# Substitutions in a minibinder against hemerythrin

Target, a hemerythrin from Actinomycetota: MGHGADVIEELMCDHREVDDLFSAIERTAPALDRQTLAEQLTIELVRHAVAEEEHLYPAIREHFPDGELIADKELADHARVERMLKDLEGVDGAGLEFDRRIAELRAEVTAHVWDEEQNLFPRLRQGCSPEDLHRLGDKVRRAKKFAPTRPHPGAPGTPPAGRLPAPVTGLVDRARDFVSGRGR

Starting binder, 69 residues: DELEFSPETIRLFLELSKKLGKRADEDAFLKFAIEGAFQVLDPDLSDDEKIKKIKKVFKRYRRKYKKRR

The site was a largely hydrophobic, mostly helical surface running from target L164 to V179, together with target R142 and F146. The binder's N-terminal loop lay against R142 and F146, its helix 1 (F13, L14, K18) covered the patch around A175 and F178, and its helix 2 (F29 to L41) stretched from V179 to L164. Throughout, residues numbered above 69 are the target's and the rest are the binder's.

All structures and outcomes here are model predictions, unverified by experiment. Each mutant was built on, and compared with, the incumbent, the best design up to that point.

## F5E/F29H/I34L

What F5E/F29H/I34L did to predicted binding was weaken it sharply. The model could not place the mutant reliably. F5 had rested on F146, F29 on A175, R176 and V179, and I34 on L164. Putting a charge and a polar ring into nonpolar contacts plausibly hurt, though no substitution was isolated.

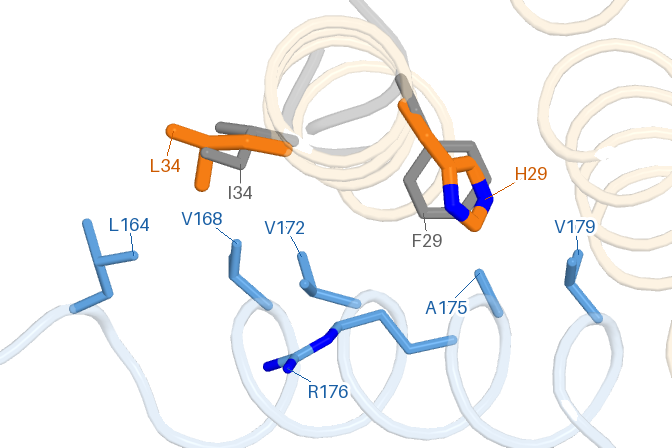
F29H and I34L near target L164, A175, R176 and V179, with old side chains gray, new ones orange and target residues blue. Only one of the repeated predictions is pictured each time, with dashes for its possible hydrogen bonds; some don't hold up in repeat predictions, and the text doesn't count them.

## E4H/A33L/F38Y

Computationally, the binder carrying E4H/A33L/F38Y bound very unfavorably compared with the incumbent, and its pose was uncertain. E4 had made no steady contact, while F38 had covered L164, P165 and V168. A33 had sat directly against V172, where a leucine may not have fitted.

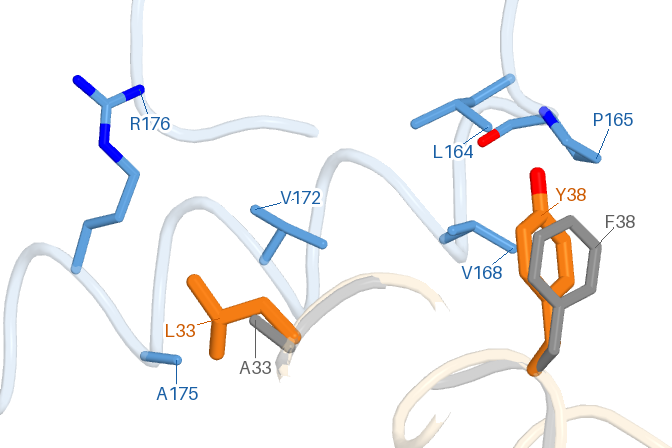
F38Y and A33L superposed on the incumbent's pose, near target L164, P165, V168 and V172.

## E4V/F29M/L41V

Against the target, the E4V/F29M/L41V form was predicted to perform on a par with the incumbent, which was retained. V4 grazed R142. M29 kept R176 and V179 but lost A175, and the shorter V41 kept P167 and V168 but lost L171. These smaller hydrophobic side chains seemed tolerable, at least together.

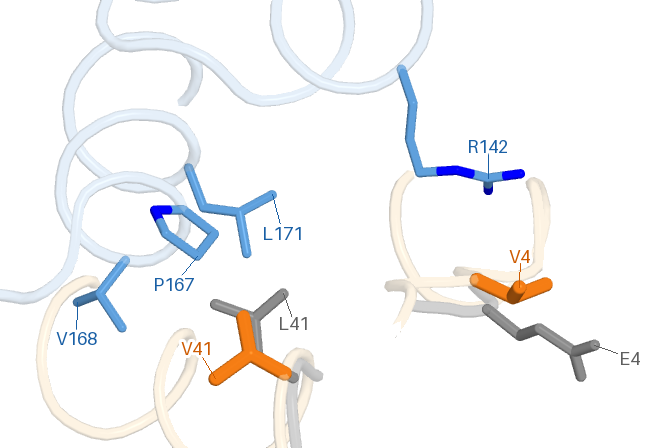
L41V and E4V with target R142, P167, V168 and L171.

## E2P/F38Y

Scoring E2P/F38Y suggested better binding to the target, and this mutant became the incumbent. In the binder's loop, P2 lacked the steady contact E2 had made with R142. On helix 2, Y38 kept P165 and V168 but released L164. The contacts did not explain the gain, though proline may have stiffened the loop. F38Y alone was evidently not enough to account for the collapse of E4H/A33L/F38Y.

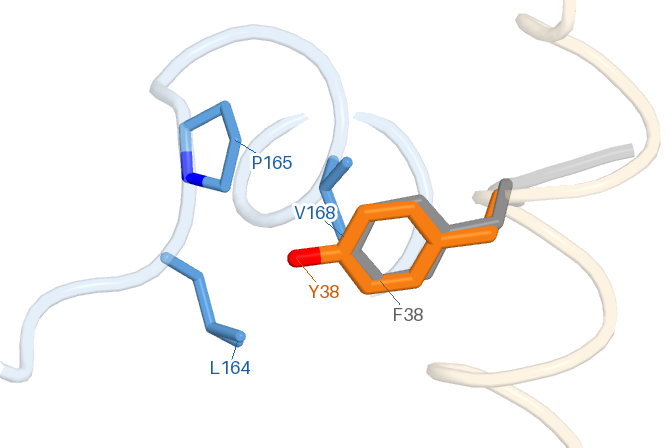
F38Y with target L164, P165 and V168.

## L3P/F5I/S17A/L41I

With L3P/F5I/S17A/L41I, the modelled association with the target seemed to improve, and all four substitutions were carried forward. P3 gave up the contacts of L3 with R142 and F146, but P2 now met R142, and I5 still lay against F146. I41 held P167 and V168 without reaching L171.

A17, like the serine before it, only brushed A175 and V179. Nearby, binder E15 gained F178 and K18 gained V179. Alanine favors helices more than serine does and may have helped seat helix 1, but the credit belonged to the set.

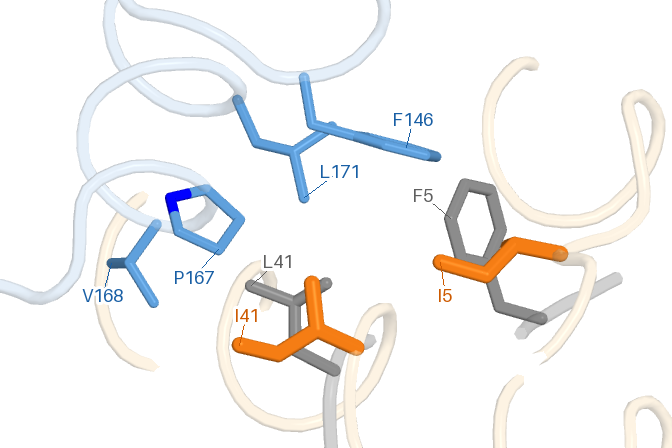
L41I and F5I with target F146, P167, V168 and L171.

## D27E/L30I/V40L

The predicted effect of D27E/L30I/V40L on affinity was beneficial, making this the new incumbent. L30 had only skimmed V172 and R176, whereas I30 settled against R176, whose long side chain offers a nonpolar stem. L40 retained the contact of V40 with L171, and binder P3 picked up F146. Neither D27 nor E27 steadily touched the target. Snugger packing along helix 2 was one possible explanation, and the greater helix preference of glutamate and leucine another.

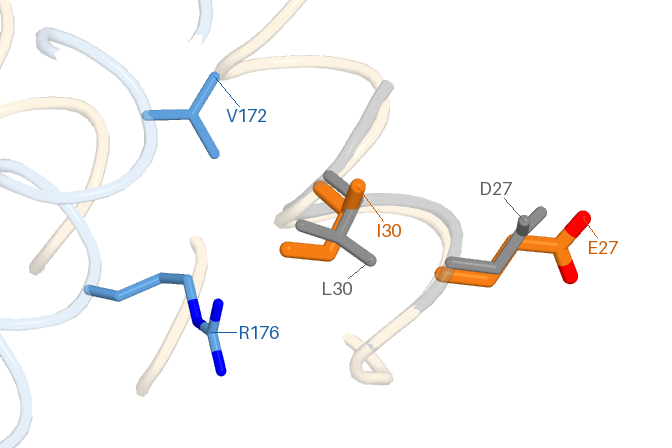
L30I and D27E with target V172 and R176.

## P2A/A37L

What P2A/A37L did to computed binding was weaken it greatly, leaving no trustworthy pose. In the incumbent, P2 lay against R142 and hydrogen-bonded to it through the backbone. A37 fitted against V168 and L171, so leucine probably crowded a close approach between helices. A looser loop could also have contributed.

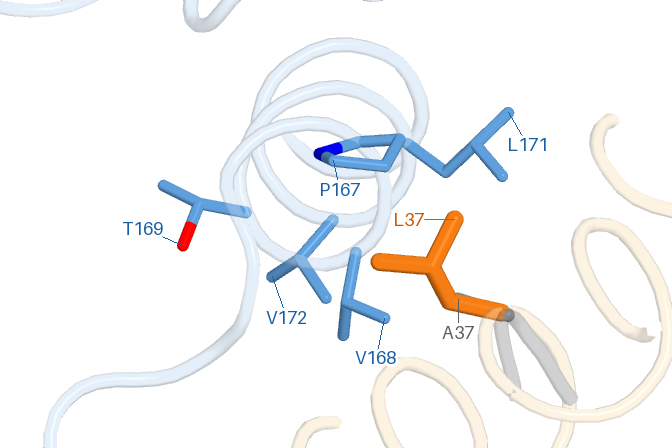
A37L superposed on the incumbent's pose, near target V168, L171 and V172.

## P3M/E15Q

Computationally, the binder carrying P3M/E15Q bound comparably to the incumbent and was not adopted. M3 kept F146 and added P167, but P2 lost its packing against R142, and Q15 touched F178 more lightly than E15 had. The gain and the losses may have cancelled.

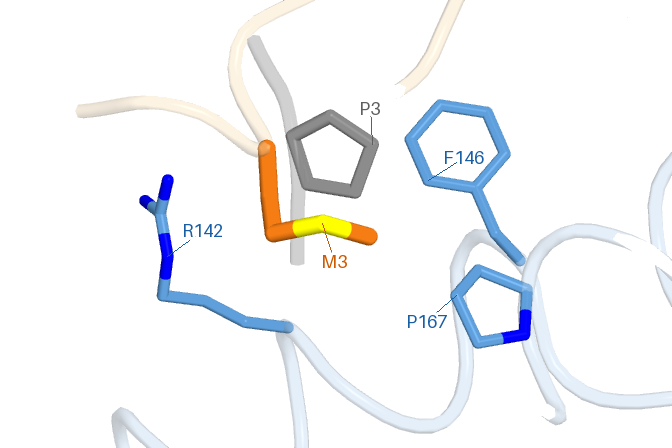
P3M with target R142, F146 and P167.

## P2K/A17M/Y38R

Against the target, the P2K/A17M/Y38R form was predicted to perform far worse than the incumbent, with no dependable placement. Lysine brought a positive charge to the position beside R142, and arginine replaced the ring that had covered P165 and V168. Methionine added bulk where A17 had just reached A175 and V179. Any of these could have been responsible.

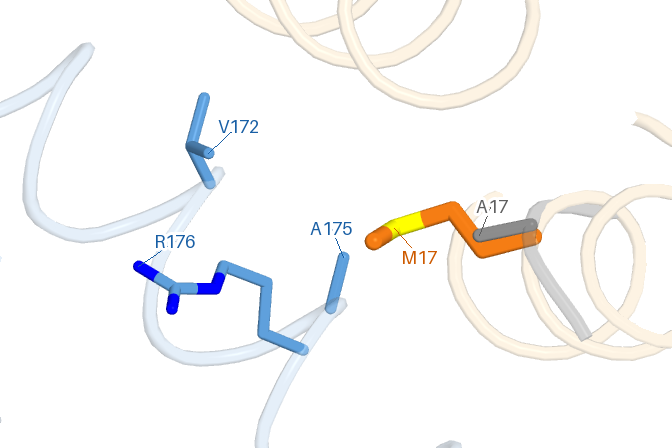
A17M superposed on the incumbent's pose, near target V172, A175 and R176.

## E15V/A17L/F29I/L40W

Scoring E15V/A17L/F29I/L40W suggested much poorer binding, and the complex could not be modelled with confidence. E15 had contacted F178, and F29 had spanned A175, R176 and V179. The mutant enlarged both A17, near A175, and L40, against L171. Every new side chain was hydrophobic, so shape seemed to matter beyond nonpolar character.

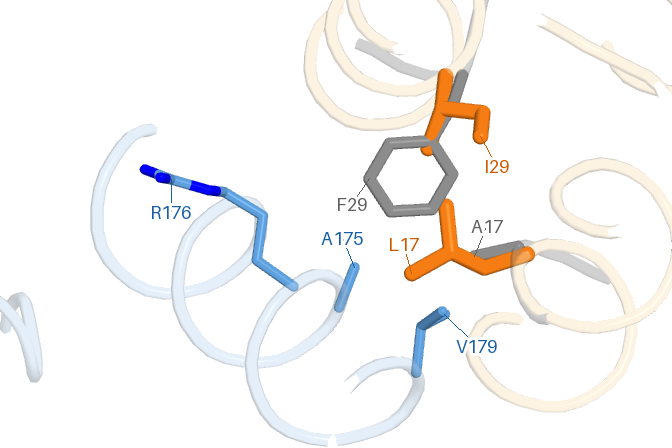
F29I and A17L superposed on the incumbent's pose, near target A175, R176 and V179.

## L14F/A17H/K18L/F29Y

With L14F/A17H/K18L/F29Y, the predicted association seemed to deteriorate severely, and no clear pose emerged. L14 had lain on R174, A175 and F178, and K18 on F178 and V179. A17 and F29 had also faced the A175 and V179 patch. Three larger side chains converging there may have overfilled it.

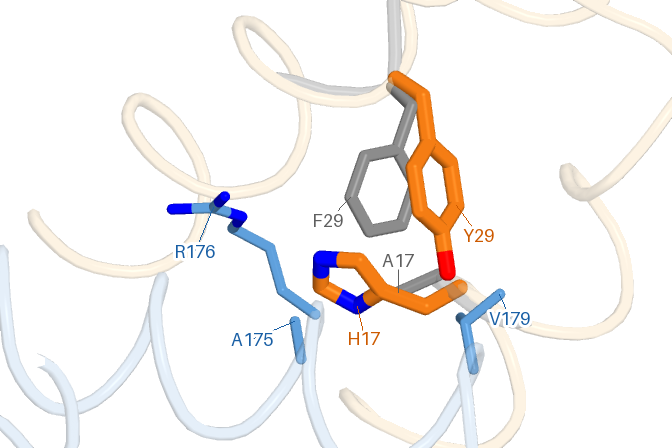
F29Y and A17H superposed on the incumbent's pose, near target A175, R176 and V179.

## I34L/A37W

The expected effect of I34L/A37W on affinity was strongly detrimental, with the binder's position left unresolved. I34L changed only the branching of the side chain against L164. A37W put an indole where a methyl group had met V168 and L171. This was the likelier cause, consistent with P2A/A37L, although I34L had also appeared in an earlier poor mutant.

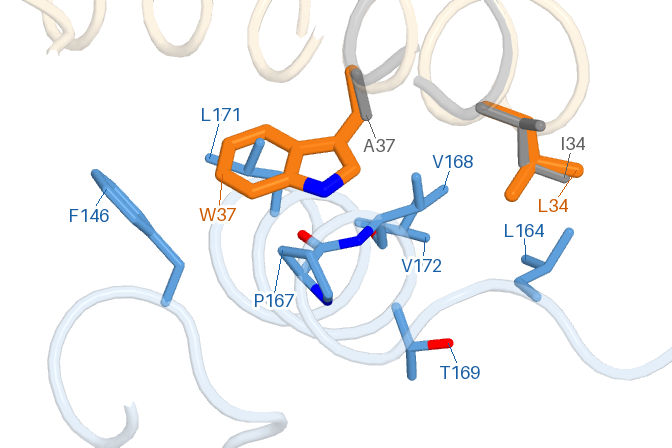
A37W and I34L superposed on the incumbent's pose, near target L164, V168, L171 and V172.

## F29V/L40N

What F29V/L40N did to modelled binding was weaken it drastically, and no pose was convincing. Valine was probably too short to bridge A175, R176 and V179 as F29 had. Asparagine put a polar amide at the contact with L171, which valine and leucine had both served.

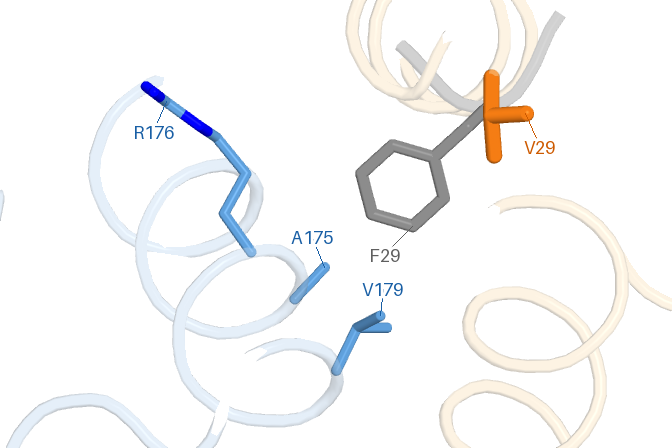
F29V superposed on the incumbent's pose, near target A175, R176 and V179.

## E4W/I5F/F29W

Computationally, the binder carrying E4W/I5F/F29W bound unfavorably compared with the incumbent. Unlike E4, W4 reached F146 and P167, and F5 added L171 to its F146 contact. W29 kept A175 and R176 but lost V179. Binder D1 gained R142, and E26 formed a salt bridge with R176.

However, P2 lost its packing against R142, and both P3 and I10 lost F146. The large rings appeared to displace existing contacts, and the new ones did not make up for it.

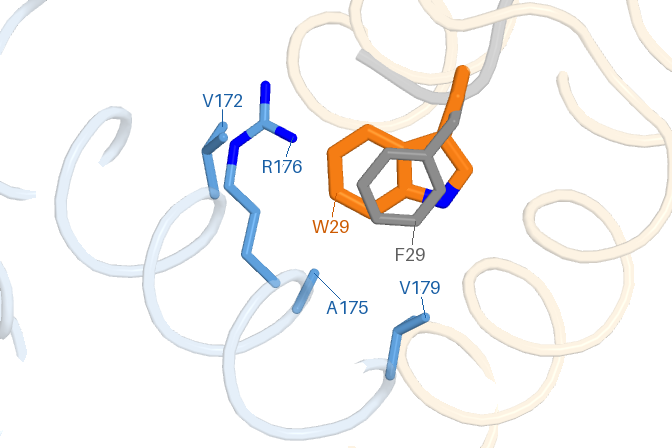
F29W with target V172, A175, R176 and V179.

## P2K/I5M/L14E/A17G

Against the target, the P2K/I5M/L14E/A17G form performed far worse than the incumbent in the prediction, which gave no reliable pose. Lysine again replaced the proline beside R142, and methionine replaced I5 at F146. Glutamate charged the position where L14 had lain on R174, A175 and F178, while glycine at 17 may have destabilized helix 1.

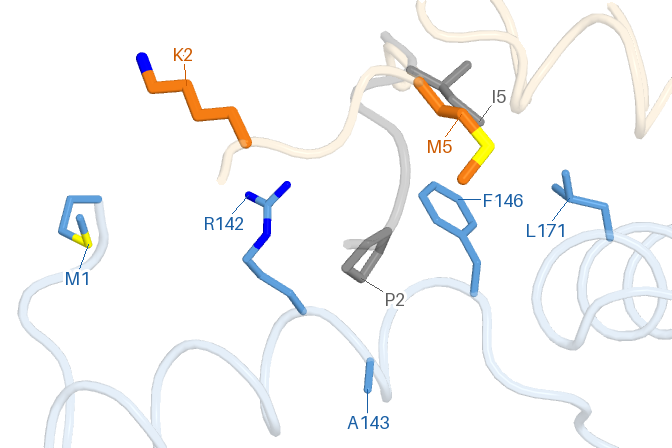
I5M and P2K superposed on the incumbent's pose, near target R142, F146 and L171.

## I5L/L14I/K18R/F29K

Scoring I5L/L14I/K18R/F29K suggested far poorer binding, with an ill-defined complex. The first three substitutions were conservative, though they altered contacts with F146 and the F178 patch. F29K was the most suspect, since it removed a ring from A175 and V179 and set a positive charge near R176.

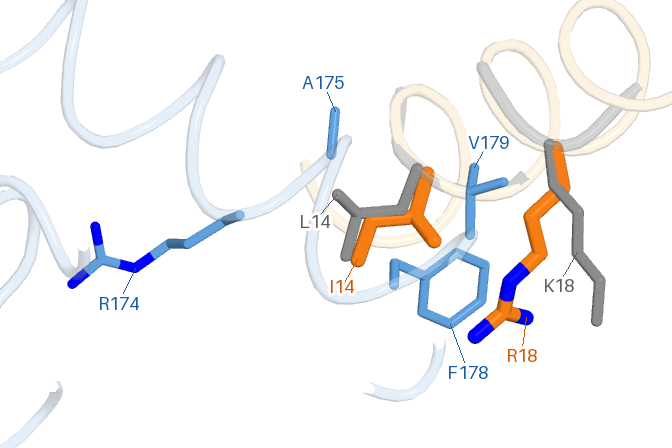
L14I and K18R superposed on the incumbent's pose, near target R174, A175, F178 and V179.

## E15D/A17L

With E15D/A17L, the computed association seemed to deteriorate greatly, and the pose was again uncertain. Aspartate shortened the side chain that had reached F178 and is less suited to a helix. Leucine may have been too large where A17 had brushed A175 and V179. Every mutant that replaced A17 fared badly, though each also carried other changes.

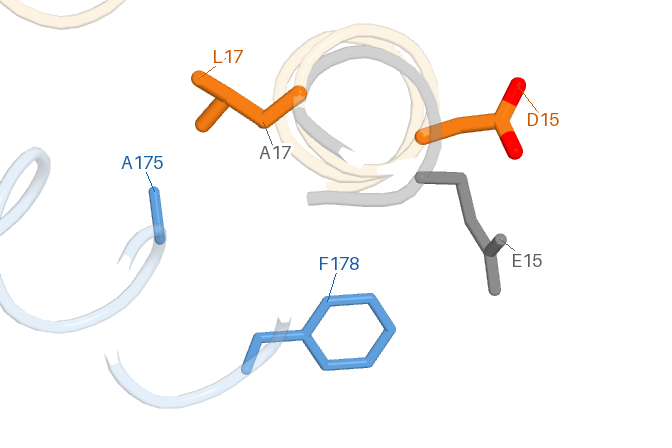
A17L and E15D with target A175 and F178.

## The resulting design

The overall best was the incumbent established by D27E/L30I/V40L. It carried E2P/L3P/F5I/S17A/D27E/L30I/F38Y/V40L/L41I, had a confidently modelled interface, and was predicted to bind far better than the starting design.

Final sequence: DPPEISPETIRLFLELAKKLGKRADEEAFIKFAIEGAYQLIDPDLSDDEKIKKIKKVFKRYRRKYKKRR

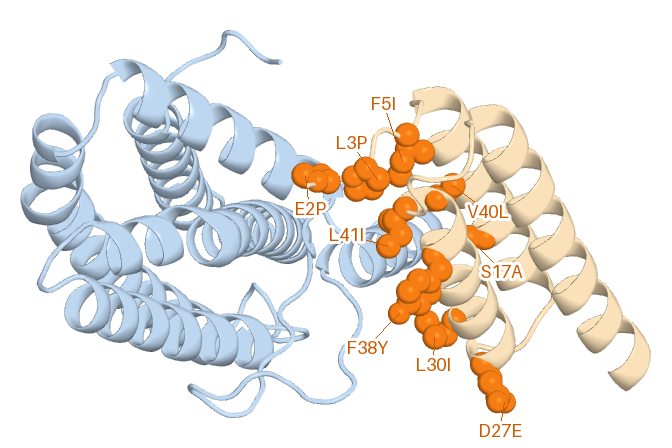
The final complex, with the target pale blue, the binder pale orange and side chains that differ from the start as orange spheres.

## What this target wants from a binder

The predictions favored a closely fitted hydrophobic face, although substitutions always came in groups and single-position preferences remained inferences.

On binder helix 2, they favored alanine at 33 and 37, against target V172, V168 and L171. Around these sat medium aliphatic side chains: I30 on R176, I34 on L164, L40 on L171 and I41 on P167 and V168. Position 38 suited an aromatic ring over P165 and V168, preferably tyrosine in combination with P2. Position 29 suited phenylalanine across A175, R176 and V179, with methionine the only replacement seen without a predicted loss.

On helix 1, F13 and L14 covered the region from L171 to F178, the long side chains of E15 and K18 lined F178, and position 17 did best as alanine. At the N-terminal end, the favored arrangement was P2 at R142, with P3, I5 and the helix 1 residue I10 gathered around F146.

The predictions disfavored bulk at 17, 33 and 37, charged or polar replacements at 5, 14, 29 and 40, positive charge at 2 and 38, and large rings that gained contacts at the expense of existing ones.